Reading a nanobody interface, mutant by mutant

The target is an RNA recognition motif domain-containing protein from Ditylenchus destructor.

Target sequence: MASIVVDNLSGTVTEDDLREEFSTYGKVTNIRLNNGSATIDFDTFKASQVAIGCMNNQELKGRLVHCHLQSTCNPSHAIH

Starting nanobody, numbered sequentially along the chain: EVQLVESGGGVVQPGGSLRLSCAASGSISNIFIMAWYRQAPGKQRELVALINRNGKIFSADSVKGRFTISRVNAKDTVYLQMNSLRPEDTALYYCYMKESSSYSRRHYWGQGTLVTVSS

In silico complex, binder last:
Amino acid sequence: MASIVVDNLSGTVTEDDLREEFSTYGKVTNIRLNNGSATIDFDTFKASQVAIGCMNNQELKGRLVHCHLQSTCNPSHAIH
Amino acid sequence: EVQLVESGGGVVQPGGSLRLSCAASGSISNIFIMAWYRQAPGKQRELVALINRNGKIFSADSVKGRFTISRVNAKDTVYLQMNSLRPEDTALYYCYMKESSSYSRRHYWGQGTLVTVSS
Repeated sequence: MASIVVDNLSGTVTEDDLREEFSTYGKVTNIRLNNGSATIDFDTFKASQVAIGCMNNQELKGRLVHCHLQSTCNPSHAIH
Repeated sequence: EVQLVESGGGVVQPGGSLRLSCAASGSISNIFIMAWYRQAPGKQRELVALINRNGKIFSADSVKGRFTISRVNAKDTVYLQMNSLRPEDTALYYCYMKESSSYSRRHYWGQGTLVTVSS
């Protein structure tokens, strides 16, 4: 399981928009939308890598969004 | 109206190979992603392989080393070479393309091509 953060979201972006777009990259298990930013949980780390590789610096509803691994759960810092 | 047309599905024995192809019936501006999904009976549709506009490839772990996605940059065409096929690869395979327009993000799905792997 891995989470990504999507920043710089247009105010018109809904949870449904995010689910539609990010389900392209893998199985989405949760979405949490917070004014201009969202956290998206995937069932695998590979899905999160696909999502970032495809959506970082890409337009969603007319705005460039930024995607990155959630800082508190960065897999590169995982020891286990 | 753009439609995606898959071909290459069929019945094959375990260990066999198939090559799926998919072409758009018209022009899609700035194709961002080309991908193959599959759906087995009673299962959710899953991503099999994806190629982005930079040529980077992502594949499901279950097909890694056996399936290869490729695209023809001058055409709206994507291929899936499937080798060492197994019964669990039996599914309806869908072509998918996503456009990267500044004004809209159009999604295009094919009708699917059936792949059956059985002895």

Every structure here is a computed model, and every binding outcome is a prediction rather than a measurement.

1. The template, meaning the best design so far, is initially the starting nanobody. Its Phe32 in CDR1 rests on target Cys54, Met55 and Gln58, while Lys98 in CDR3 salt-bridges target Glu21 and hydrogen-bonds to Thr24 and Tyr25. Would changing phenylalanine 32 to asparagine and lysine 98 to leucine outcompete the template? Result: No, it is predicted to lose. No reliable binding arrangement emerges, and either change could be responsible.

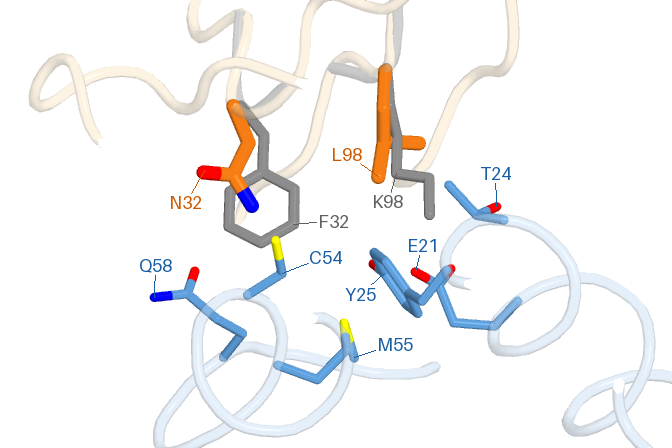
Asn32 and Leu98 overlaid on the template's pose near target Glu21, Thr24, Cys54 and Met55, with old side chains gray, new ones orange and target residues blue. In every panel, a dashed line is a polar contact in that particular model; the discussion ignores those that don't recur across predictions.

2. Binder Leu50 in CDR2 lies against target Tyr25 and Cys54, both helical. Does changing leucine 50 to serine improve binding? Result: No, predicted binding declines. The model cannot place the binder with confidence. Serine is probably too small and polar to cover this hydrophobic patch.

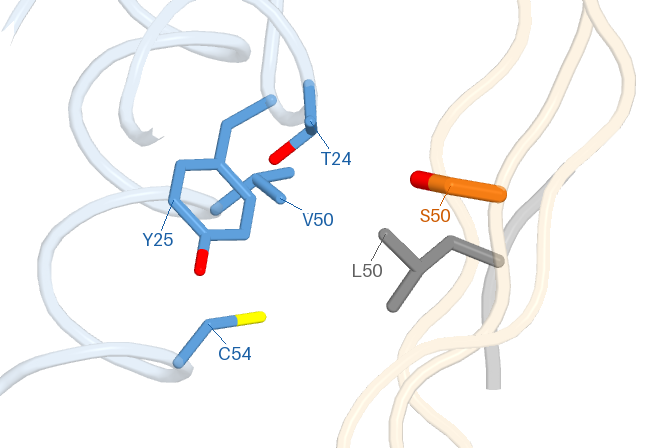
Leucine 50 to serine, near target Tyr25, Val50 and Cys54.

3. What would you anticipate from phenylalanine 32 to asparagine alone, removing the ring that meets target Cys54, Met55 and Gln58? Result: A predicted decline, with no dependable pose. A small amide is likely a poor substitute for an aromatic face against sulfur-containing side chains.

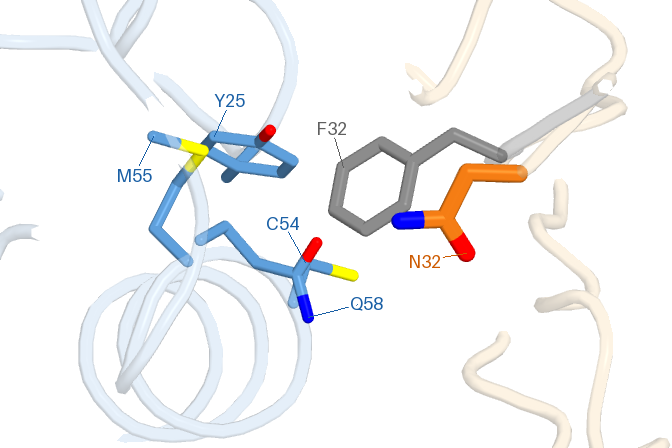
Asn32 overlaid on the template's pose beside target Cys54, Met55 and Gln58.

4. In CDR3, Ser100 has no lasting contact and Ser102 grazes target Glu59 and Gly62. Would serine 100 to histidine with serine 102 to histidine beat the template? Result: Plausibly not; the predictions are evenly matched, and the template stays. His100 hydrogen-bonds to target Glu21 and touches Met55, and His102 bonds to Glu59. These bonds may merely replace bonds to water.

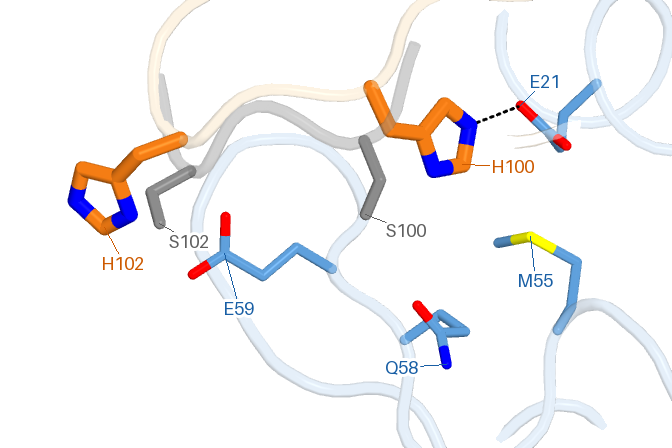
Histidines at binder positions 100 and 102, with target Glu21, Met55 and Glu59.

5. Binder Lys98 engages target Glu21, Thr24 and Tyr25. Is binding better with just lysine 98 to leucine? Result: No, it is predicted to weaken. The complex has no trustworthy pose, presumably because leucine offers neither the charge nor the hydrogen bonds of lysine.

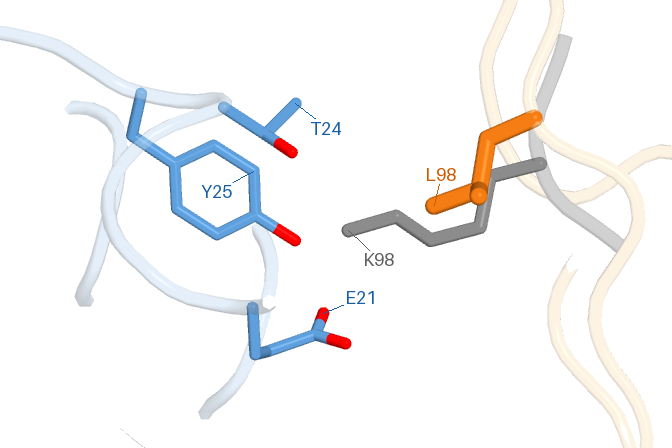
Lysine 98 to leucine, beside target Glu21, Thr24 and Tyr25.

6. Like Lys98, binder Arg105 salt-bridges target Glu21, and it also bonds to the Glu59 backbone; binder Ser102 only skims the surface. What do you expect from lysine 98 to glycine, serine 102 to threonine and arginine 105 to lysine? Result: A decline in predicted binding, without a settled pose. Losing Lys98 is a likely cause, though the changes cannot be separated.

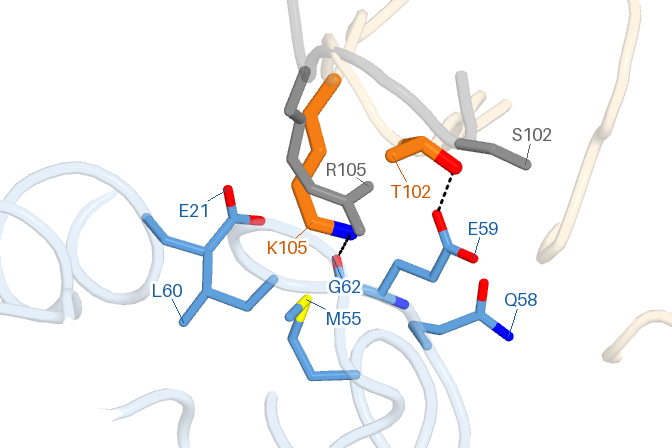
Arginine 105 to lysine and serine 102 to threonine, near target Glu21, Glu59 and Gly62.

7. Binder Ser59 in CDR2 brushes target Lys46. Would serine 59 to threonine outdo the template? Result: Probably not; the models look level, so the template stands. Thr59 makes no persistent contact, suggesting that this side chain contributes little.

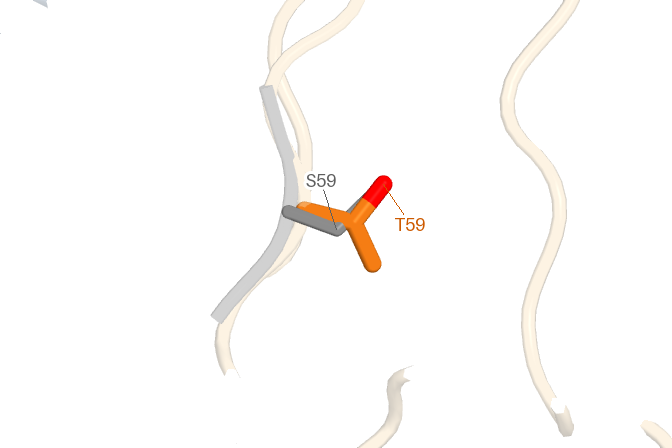
Serine 59 to threonine, with no target residue close enough to draw.

8. Binder Phe32 covers target Cys54, Met55 and Gln58, whereas Tyr103 in CDR3 has no regular partner. Do phenylalanine 32 to asparagine and tyrosine 103 to serine improve binding? Result: No, modelled binding falls, and the pose is uncertain. Asn32 does this by itself, so we learn little about position 103.

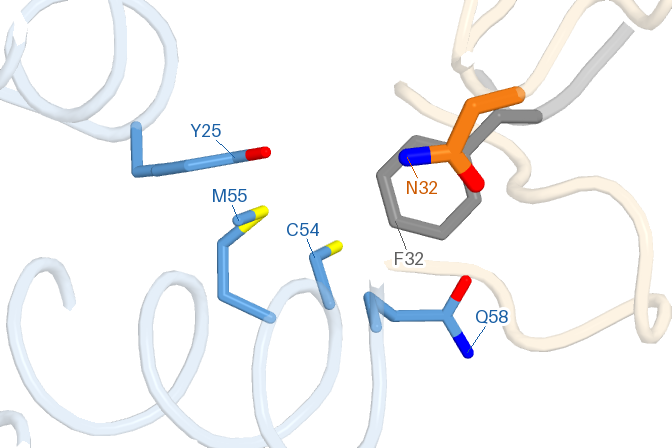
Phenylalanine 32 to asparagine, near target Tyr25, Cys54, Met55 and Gln58.

9. Binder Leu50 contacts target Tyr25 and Cys54, and His107 in CDR3 just reaches target Glu20 and Glu21. What should follow from leucine 50 to isoleucine and histidine 107 to arginine? Result: A predicted improvement, and this mutant becomes the template. Ile50 keeps the same partners, while Arg107 salt-bridges Glu20 and bonds to its backbone. A long, positive side chain plausibly suits this acidic helix, although neither change is tested alone.

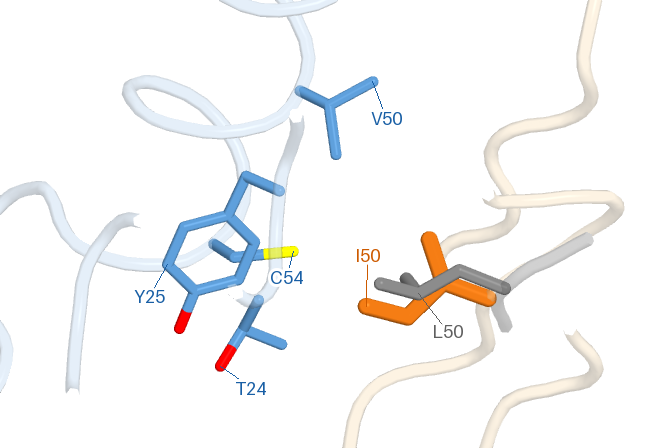
Leucine 50 to isoleucine, among target Tyr25, Val50 and Cys54.

10. In this template, binder Arg53 in CDR2 and Ser101 in CDR3 lack steady partners, and Tyr103 now leans on the target loop at Lys61 and Gly62. Would arginine 53 to serine, serine 101 to aspartate and tyrosine 103 to tryptophan outcompete it? Result: Yes, by a large predicted margin, and all three are carried forward. Ser53 and Asp101 make no steady contact. Trp103 lies on the same loop, and binder Ser102 gains packing on target Leu60 and a bond to the Lys61 backbone. The larger ring may seat CDR3 better, but the credit belongs to the set.

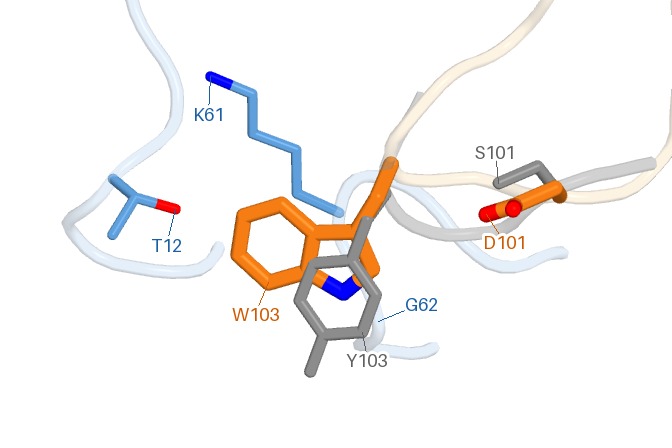
Tyrosine 103 to tryptophan and serine 101 to aspartate, near target Thr12, Lys61 and Gly62.

11. Binder Ile50 touches target Tyr25, and Tyr96 in CDR3 both packs against and hydrogen-bonds to target Thr24. Is binding improved by isoleucine 50 to methionine with tyrosine 96 to lysine? Result: No, it is predicted to drop sharply. Met50 reaches Tyr25 and Cys54, but Lys96 scarcely meets Thr24. Losing the tyrosine's ring and hydroxyl is the likelier cause, though methionine may share the blame.

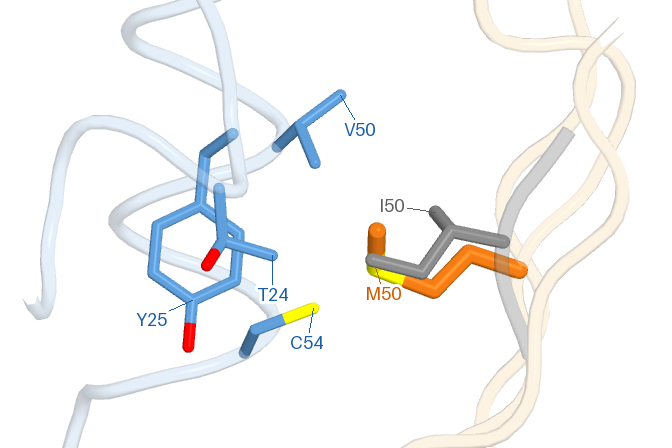
Isoleucine 50 to methionine, beside target Tyr25, Val50 and Cys54.

12. Binder Phe32 now sits on target Met55 and Gln58. What would you anticipate from phenylalanine 32 to asparagine in this template? Result: A large predicted decline. Asn32 hydrogen-bonds to Gln58, but the Met55 packing goes, and binder Tyr96 and Lys98 lose their bonds to target Thr24. The ring seems to steady the interface beyond its own neighbours.

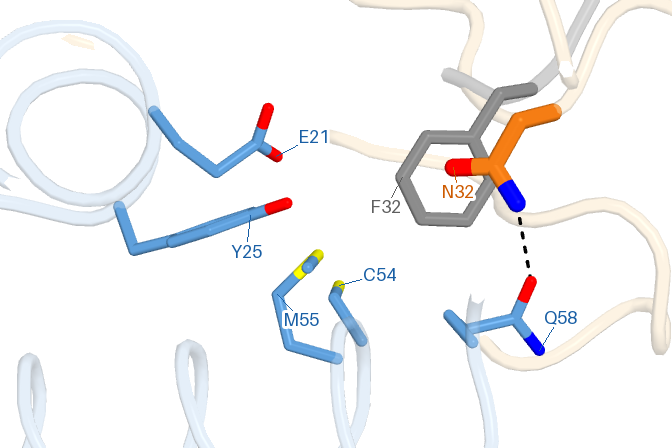
Phenylalanine 32 to asparagine, with target Glu21, Met55 and Gln58.

13. Binder Lys98 still holds target Glu21 and Thr24. Would lysine 98 to leucine win against the current template? Result: No, it is expected to lose. Leu98 only grazes Glu21, and binder Tyr96 stops packing on Thr24. Again, this polar site appears to need more than a hydrocarbon chain.

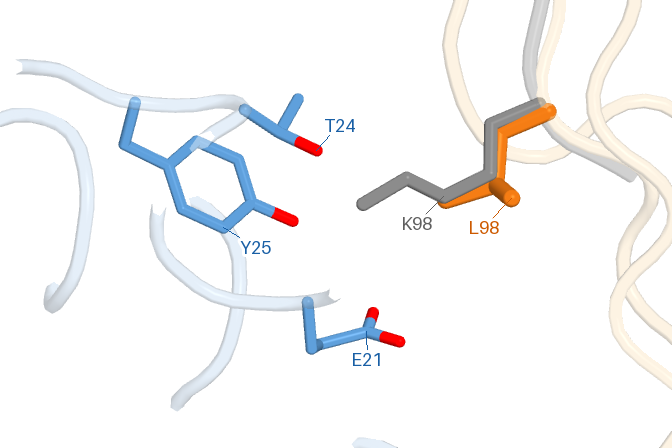
Leucine replacing binder Lys98, near target Glu21, Thr24 and Tyr25.

14. Binder Lys56 in CDR2 skims target Gly53, Trp103 covers target Lys61 and Gly62, and Arg107 salt-bridges target Glu20 and Glu21. Does binding improve with lysine 56 to glutamate, tryptophan 103 to serine and arginine 107 to histidine? Result: No, predicted binding declines steeply. Glu56 remains peripheral, Ser103 leaves the loop, and His107 merely brushes target Thr24. Binder Ser102 also loses its packing on target Leu60. The lost ring and salt bridges probably both matter, in unknown proportions.

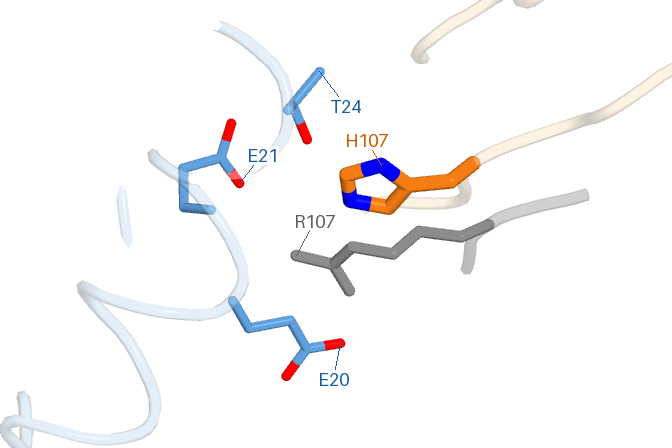
Arginine 107 to histidine, near target Glu20, Glu21 and Thr24.

15. Binder Ser102 nestles against target Glu59 and Leu60 and bonds to the backbone of Lys61 and Gly62, which binder Trp103 covers. What do you expect from serine 102 to isoleucine and tryptophan 103 to alanine? Result: A large computed decline. Ile102 hardly reaches Glu59, and Ala103 has no stable contact. CDR3 apparently loses its grip on this loop, with both hydroxyl and ring removed together.

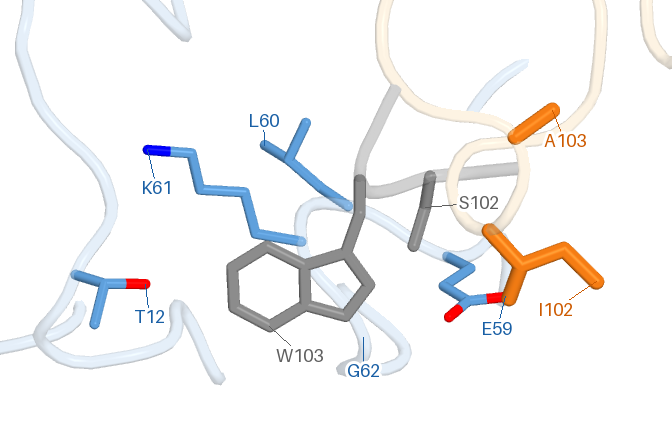
Serine 102 to isoleucine and tryptophan 103 to alanine, along target Glu59 to Gly62.

16. Binder Arg105 links target Glu21, by a salt bridge, to the backbone of target Glu59. Would arginine 105 to methionine outcompete the template? Result: No, it is predicted to lose heavily. Met105 settles on target Leu60, and binder Lys98 loses its bonds to Thr24 and the Glu21 backbone. Hydrophobic packing seems unable to replace a charged group tying helix to strand.

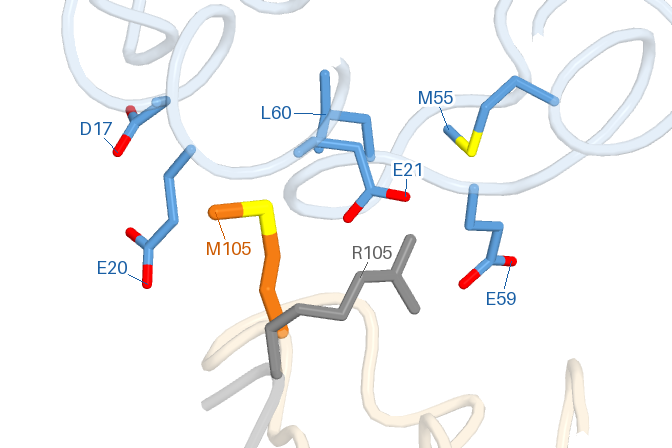
Arginine 105 to methionine, near target Glu21, Glu59 and Leu60.

17. Binder Asn52 in CDR2 lightly touches target Gly53 and Cys54. Does asparagine 52 to threonine improve binding? Result: Yes, predicted binding improves, making this the template. Thr52 itself only grazes Cys54, but binder Ile33 gains contact with target Tyr25, Ile50 with Cys54, and Lys56 bonds to the Gly53 backbone. The effect looks indirect: a compact, branched residue may let its neighbours settle closer.

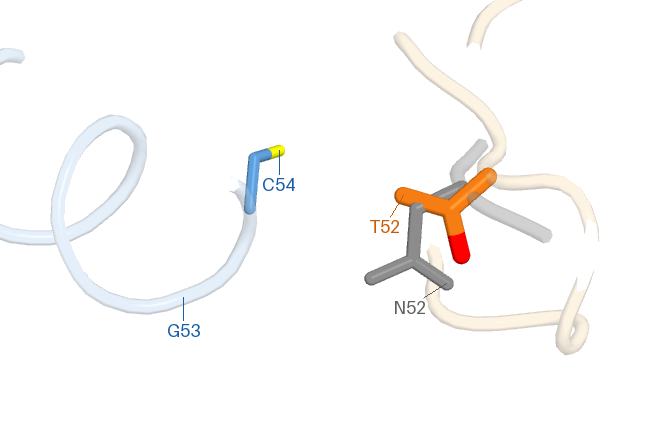
Asparagine 52 to threonine, beside target Gly53 and Cys54.

18. Binder Tyr96 hydrogen-bonds to target Thr24, and Ser102 fits along target Glu59 to Gly62. What would you anticipate from tyrosine 96 to threonine with serine 102 to tyrosine? Result: A large predicted decline. Thr96 loses touch with the target. Tyr102 meets Glu59 and Gly62 but gives up Leu60 and the Lys61 backbone. Threonine may be too short and tyrosine too bulky for this fit, though neither is isolated.

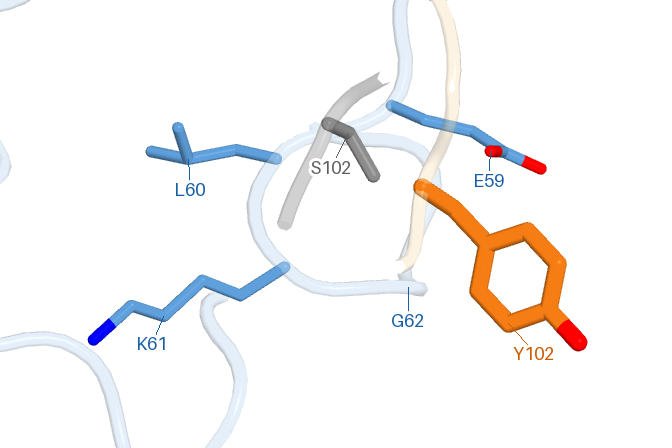
Serine 102 to tyrosine, against target Glu59, Leu60, Lys61 and Gly62.

The best design overall is mutant 17, carrying Ile50, Thr52, Ser53, Asp101, Trp103 and Arg107. It is predicted to bind far better than the start, with a moderately confident modelled interface.

Final sequence: EVQLVESGGGVVQPGGSLRLSCAASGSISNIFIMAWYRQAPGKQRELVAIITSNGKIFSADSVKGRFTISRVNAKDTVYLQMNSLRPEDTALYYCYMKESDSWSRRRYWGQGTLVTVSS

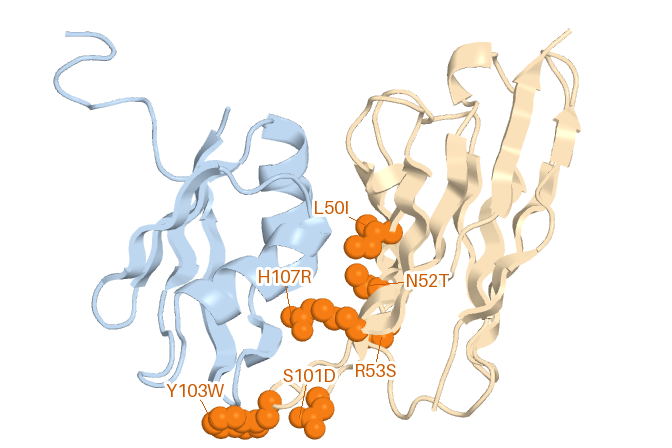
The final complex, target pale blue and binder pale orange, with side chains that differ from the start as orange spheres.

So what does this target want? At its acidic helix, around Glu20 and Glu21, the predictions favor long, positive binder side chains: Lys98 and Arg105, each supported by single changes, and probably Arg107. Target Thr24 appears to want hydrogen bonds, supplied by binder Tyr96 and Lys98.

Over target Tyr25, Cys54 and Met55, they favor hydrophobic cover, with an aromatic ring at binder position 32, isoleucine or leucine at 50, and threonine nearby at 52. Binder Ile33, Leu47 and Phe58 extend this cover but are untested. Along target Glu59 to Gly62, they favor a small backbone-bonding serine at binder position 102 beside a large tryptophan at 103, although that evidence comes from combined changes.

The models argue against small polar residues at binder positions 32 and 50, uncharged replacements at 98 and 105 and, less directly, giving up the rings at 96 and 103. Extra hydrogen bonds alone do not assure better predicted binding.